# Mutating a minibinder against the toxin RelE

The target is RelE, the toxin of a bacterial addiction module, or toxin–antitoxin pair. The site is a mostly helical surface with a short stretch of strand, mixing hydrophobic, aromatic and charged side chains.

Target sequence: MSAMKLIEITDAAKNDMRLLPSGQLKKVHEFIYHKLSRRTKPMDEYEDTYRVKANFFKCNIESLSIYFEKEPRGKLIIARITAKTGPY

Starting binder, 91 residues: MEEKIEKIYKLADKTFDEMPKKGEQVDVLLILFNISFYVEIKLEKGKKVTEEELKKVLIEIRKENGIPDKKEIKDFISKKFIPKVIKILNN

All structures and effects on binding described here are computed predictions, not measurements. Each step makes one mutation in the parent sequence, meaning the best design so far, and compares the two.

## Step 1: Gln25Leu

Relative to the parent sequence, Gln25Leu is predicted to bind far worse. Gln25, in the binder's second helix, only grazes target Ser22 and Leu25, and leucine grazes Leu25 alone. Further along, binder Phe37 loses contact with target Arg38. These small changes do not readily explain so large a drop.

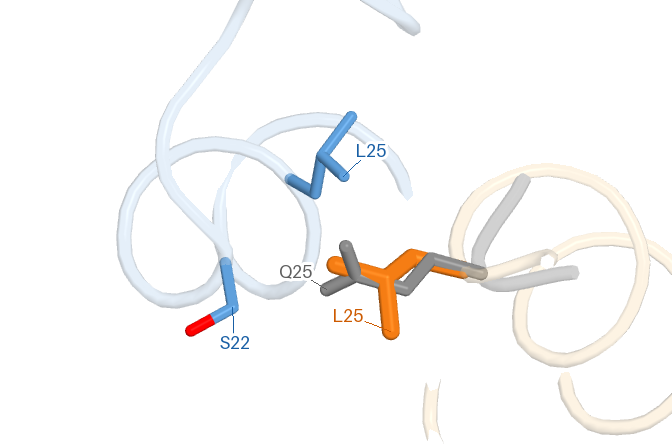
Gln25Leu near target Ser22 and Leu25, with the old side chain in gray, the new one in orange and target residues in blue. Only one of the repeated predictions is pictured each time, with dashes for its possible hydrogen bonds; the text counts only contacts that most of the models share.

## Step 2: Tyr9Asn

Tyr9Asn on the binder sends predicted binding sharply down. The tyrosine, in the first helix, rests against target Tyr33 and His34, whereas asparagine cannot be placed reliably. A small amide probably cannot replace a broad ring against these aromatic residues.

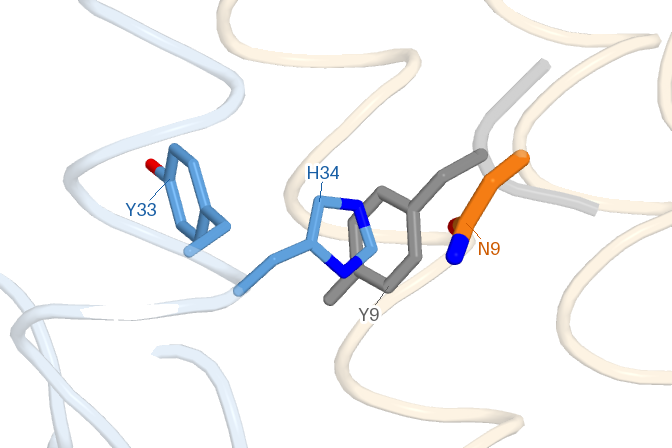
Tyr9Asn beside target Tyr33 and His34.

## Step 3: Glu44Gln

The Glu44Gln variant shows greatly reduced computed binding. Glu44, late in the binder's second helix, forms a salt bridge with target Arg38, and the glutamine's position is uncertain. The two side chains are similar in size, so the lost charge is the likely cause.

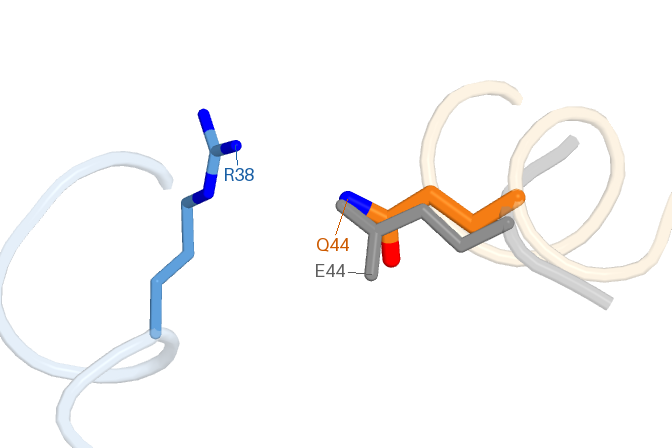
Glu44Gln beside target Arg38.

## Step 4: Phe37Lys

With Phe37Lys, the modelled complex seems more tightly bound, and the mutation is carried forward. The phenylalanine, in the second helix, touches target Ala3, Leu6, Ile7, Tyr33, Ser37 and Arg38. Lysine still lies against Tyr33 and hydrogen-bonds to its backbone and to Ser37.

Elsewhere, binder Glu2 gains a salt bridge to target Arg38, binder Glu6 settles against target His34, and binder Tyr9 hydrogen-bonds to the target's Tyr33 backbone. Binder Glu40 loses its hydrogen bond to His34, and binder Glu44 its bridge to Arg38. The new polar network apparently outweighs these losses and the reduced packing.

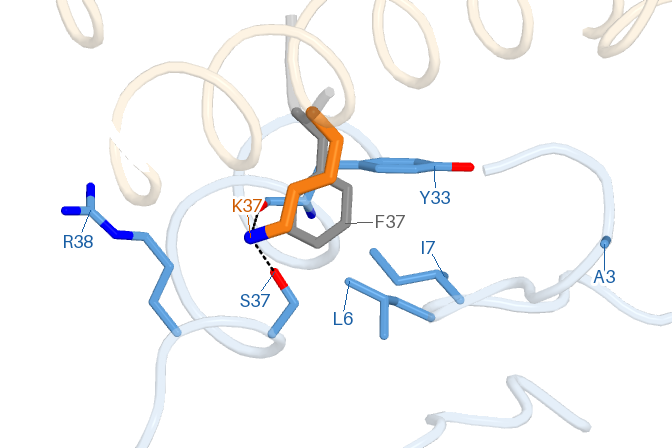
Phe37Lys among target Ala3, Leu6, Ile7, Tyr33, Ser37 and Arg38.

## Step 5: Lys21Asn

Lys21Asn brings a loss of predicted affinity. Neither residue makes lasting contact with the target from this binder loop. Binder Glu6 loses its hydrogen bond to target His34, but the contacts do not reveal how the loop would cause that.

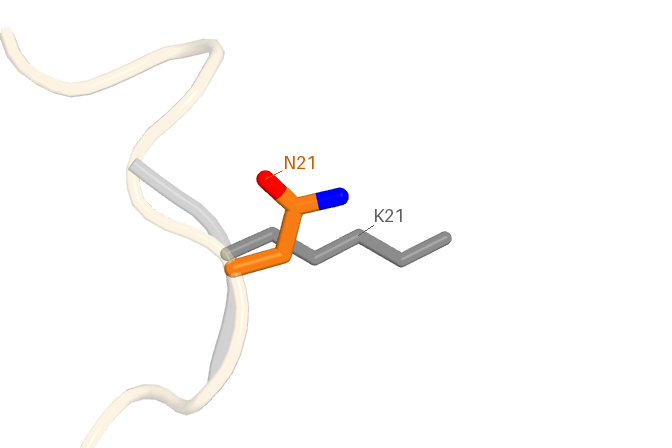
Lys21Asn, with no target residue near enough to draw.

## Step 6: Leu29Asn

The Leu29Asn variant is expected to bind much more weakly than the parent sequence. Leu29, in the binder's second helix, nestles against target Leu25, Lys26 and His29, while asparagine finds no dependable placement. A polar amide is probably a poor substitute for this hydrophobic packing.

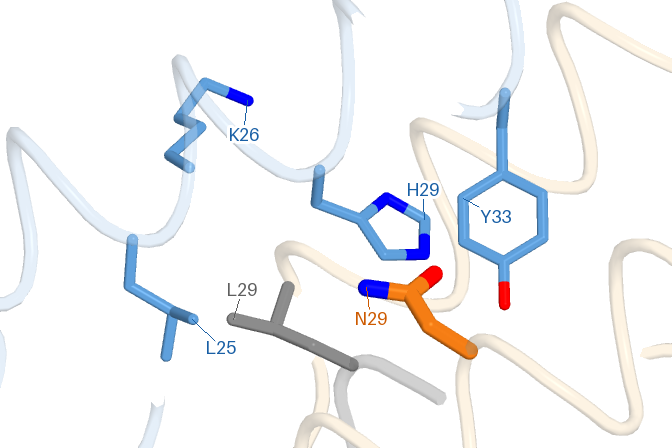
Leu29Asn with target Leu25, Lys26, His29 and Tyr33.

## Step 7: Leu30Gln

Compared with the parent sequence, Leu30Gln is predicted to bind better, and it is kept alongside Phe37Lys. The leucine, in the second helix, leans on target Ile9 and Lys14. Glutamine instead hydrogen-bonds to Lys14, while binder Asn65 loses a hydrogen bond to that residue. An amide plausibly suits a position within reach of a lysine's charged tip.

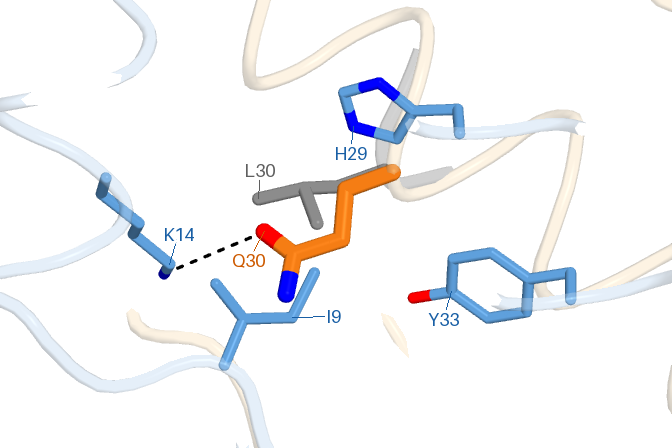
Leu30Gln with target Ile9, Lys14, His29 and Tyr33.

## Step 8: Gln25Ala

Gln25Ala leaves predicted binding about level, and the parent sequence stays. Binder Gln25 by now hydrogen-bonds to target Ser22, whereas alanine merely brushes target Leu25. That bond therefore seems dispensable. Leucine's earlier penalty may reflect its branched bulk, although it was tested in a different parent sequence.

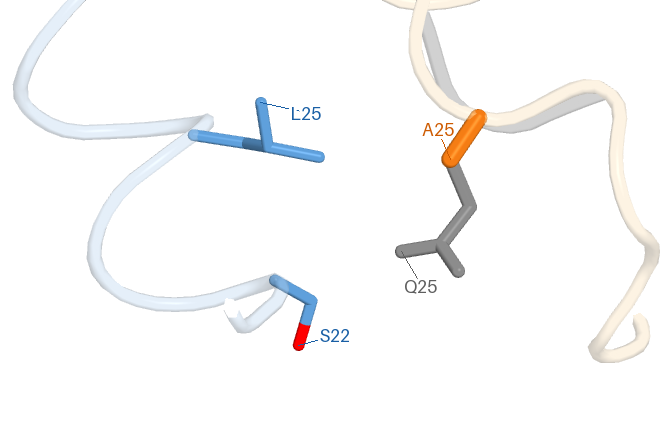
Gln25Ala near target Ser22 and Leu25.

## Step 9: Asn34Phe

The Asn34Phe variant shows far poorer modelled binding. Asn34, in the binder's second helix, both touches and hydrogen-bonds to target Tyr33. Phenylalanine has no well-defined position; its ring cannot make that bond and may be too large for the space.

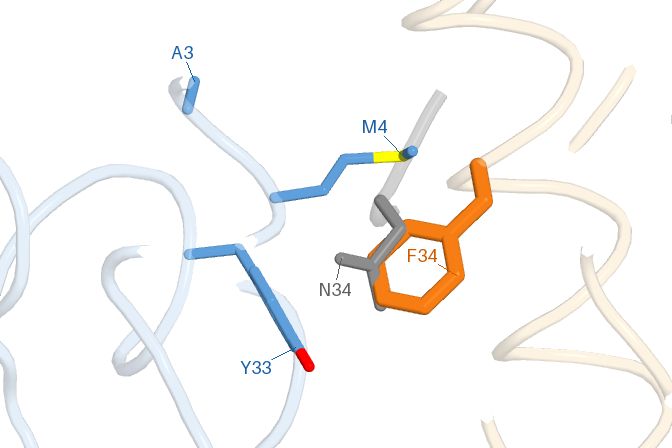
Asn34Phe with target Ala3, Met4 and Tyr33.

## Step 10: Glu40Gln

With Glu40Gln, the predicted complex seems about as tightly bound, and the mutation is not kept. This second-helix position stays against target Arg38 but loses its salt bridge. Binder Glu44 regains its own bridge to that arginine, and binder Tyr38 meets target Ala3, which may compensate.

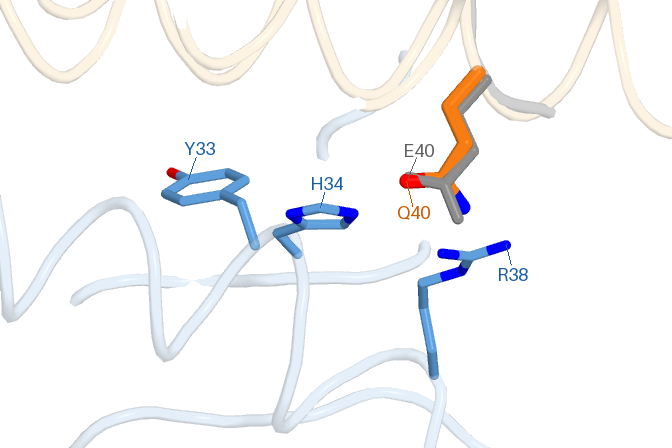
Glu40Gln with target Tyr33, His34 and Arg38.

## Step 11: Val26Arg

Val26Arg gives a large loss of predicted affinity. The valine, early in the second helix, sits against target Met17, Arg18 and Leu25. Arginine loses Met17 and brings positive charge close to Arg18, while binder Gln30 loses its bond to target Lys14. Repulsion and poorer fit probably both contribute.

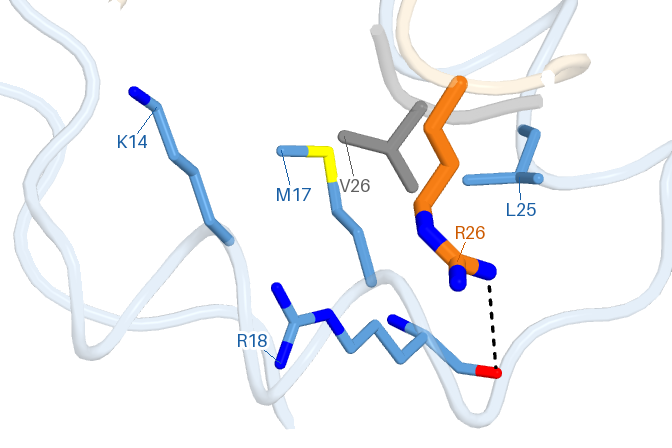
Val26Arg among target Lys14, Met17, Arg18 and Leu25.

## Step 12: Ile61Tyr

For Ile61Tyr, computed binding is weaker than that of the parent sequence. Both residues contact target Met4 from the third helix. However, hydrogen bonds disappear from binder Gln25 to target Ser22, and from binder Gln30 and Asn65 to target Lys14. The larger ring may nudge the binder out of alignment.

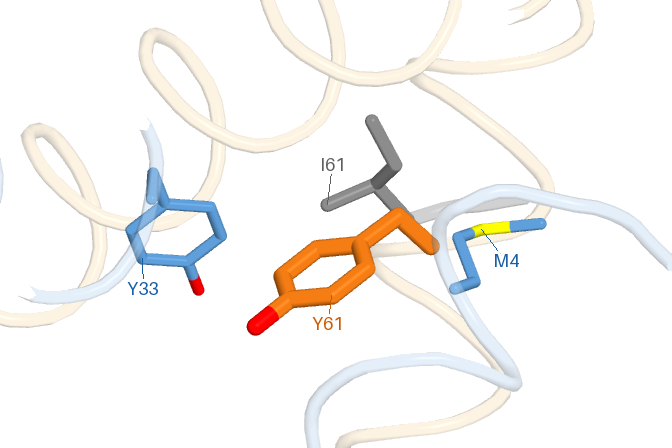
Ile61Tyr with target Met4 and Tyr33.

## Step 13: Phe16Trp

Relative to the parent sequence, Phe16Trp is expected to bind far worse. Phe16, in the binder's first helix, lies against target Ser22 and Lys26. Tryptophan cannot be positioned with confidence, perhaps because its double ring does not fit.

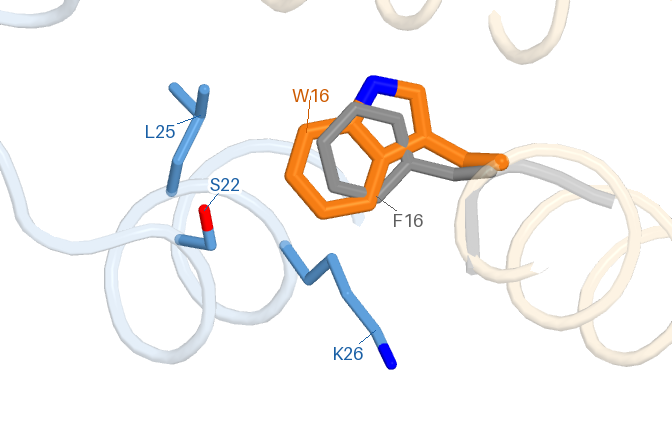
Phe16Trp with target Ser22, Leu25 and Lys26.

## Step 14: Asp17Glu

Asp17Glu on the binder lowers predicted binding. Both acids touch target Lys26 from the first helix and form a salt bridge with it, so the contacts leave the result unexplained. The longer, more flexible glutamate may be costlier to hold in place.

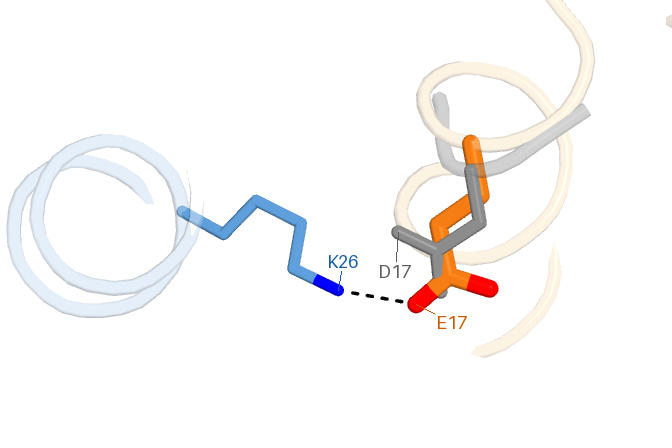
Asp17Glu beside target Lys26.

## Step 15: Val26Asp

The Val26Asp variant shows reduced computed binding. Aspartate gains a salt bridge to target Arg18 and still touches Leu25, but gives up Met17. Binder Gln30 loses its bond to target Lys14, and binder Lys37 its bond and packing with target Tyr33. Both charges fare worse than valine, suggesting that compact hydrophobic packing matters more here than charge pairing.

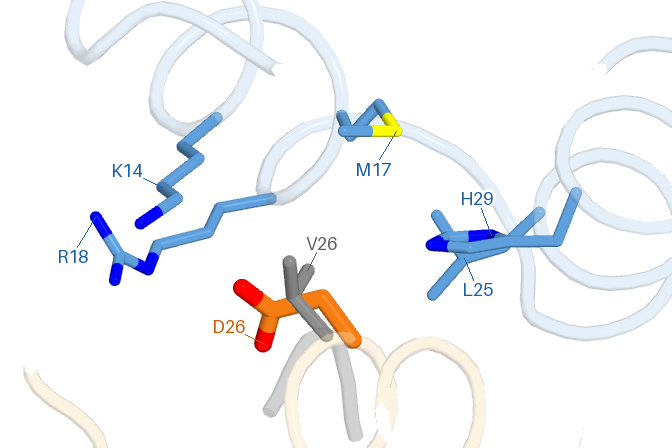
Val26Asp among target Lys14, Met17, Arg18, Leu25 and His29.

## Step 16: Asp13Gly

With Asp13Gly, the modelled complex seems more tightly bound, and the mutation is kept. The aspartate, in the first helix, touches target Lys26 and forms a salt bridge with it, while glycine only skims Lys26 and Glu30. Binder Glu44 regains its bridge to target Arg38, although binder Lys37 nears that like charge and loses its packing against target Tyr33.

These mixed changes do not clearly explain the gain. Possibly removing an acid near target Glu30 helps, while binder Asp17 still pairs with Lys26.

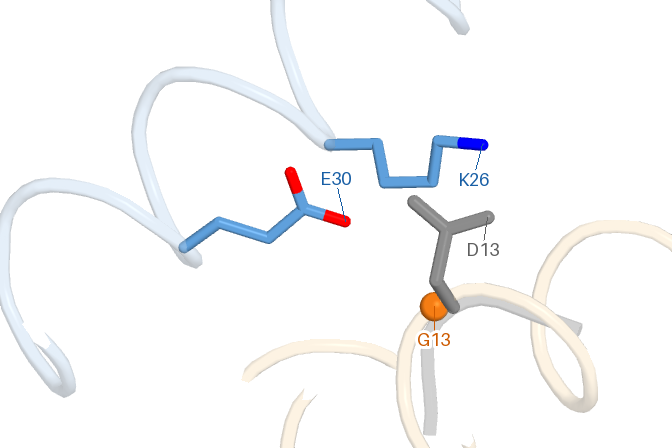
Asp13Gly near target Lys26 and Glu30.

## The final design: Asp13Gly, Leu30Gln and Phe37Lys

The best design carries these three mutations. It is predicted to bind far better than the start, with a confidently modelled interface.

Final sequence: MEEKIEKIYKLAGKTFDEMPKKGEQVDVLQILFNISKYVEIKLEKGKKVTEEELKKVLIEIRKENGIPDKKEIKDFISKKFIPKVIKILNN

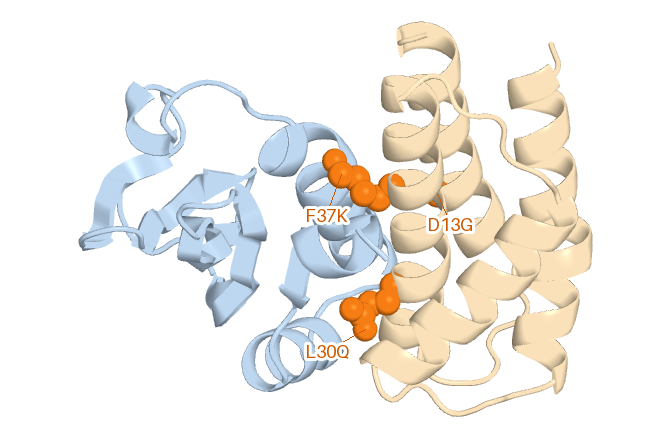
The final complex, with the target in pale blue, the binder in pale orange and side chains that differ from the start as orange spheres.

## What this target wants from a binder

The predictions favor a closely fitted core on the binder's first two helices: Tyr9 against target Tyr33 and His34, Phe16 against Ser22 and Lys26, and hydrophobic Val26 and Leu29 around target Leu25. Binder Phe33 also lies in this core but is untested.

Around it, they favor polar partners: binder Gln30 for target Lys14, Asn34 for target Tyr33, and Lys37 for target Ser37 and the Tyr33 backbone. Target Lys26 is best served by an aspartate at binder position 17, with glycine preferred to a second aspartate at 13. Target Arg38 draws binder Glu2, Glu40 and Glu44, of which Glu40 appears able to spare its charge.

The predictions argue against larger rings at binder positions 16, 34 and 61, leucine at 25, either charge at 26, neutralizing 44, and asparagine at 9, 29 or even loop position 21, which has no stable contact with the target.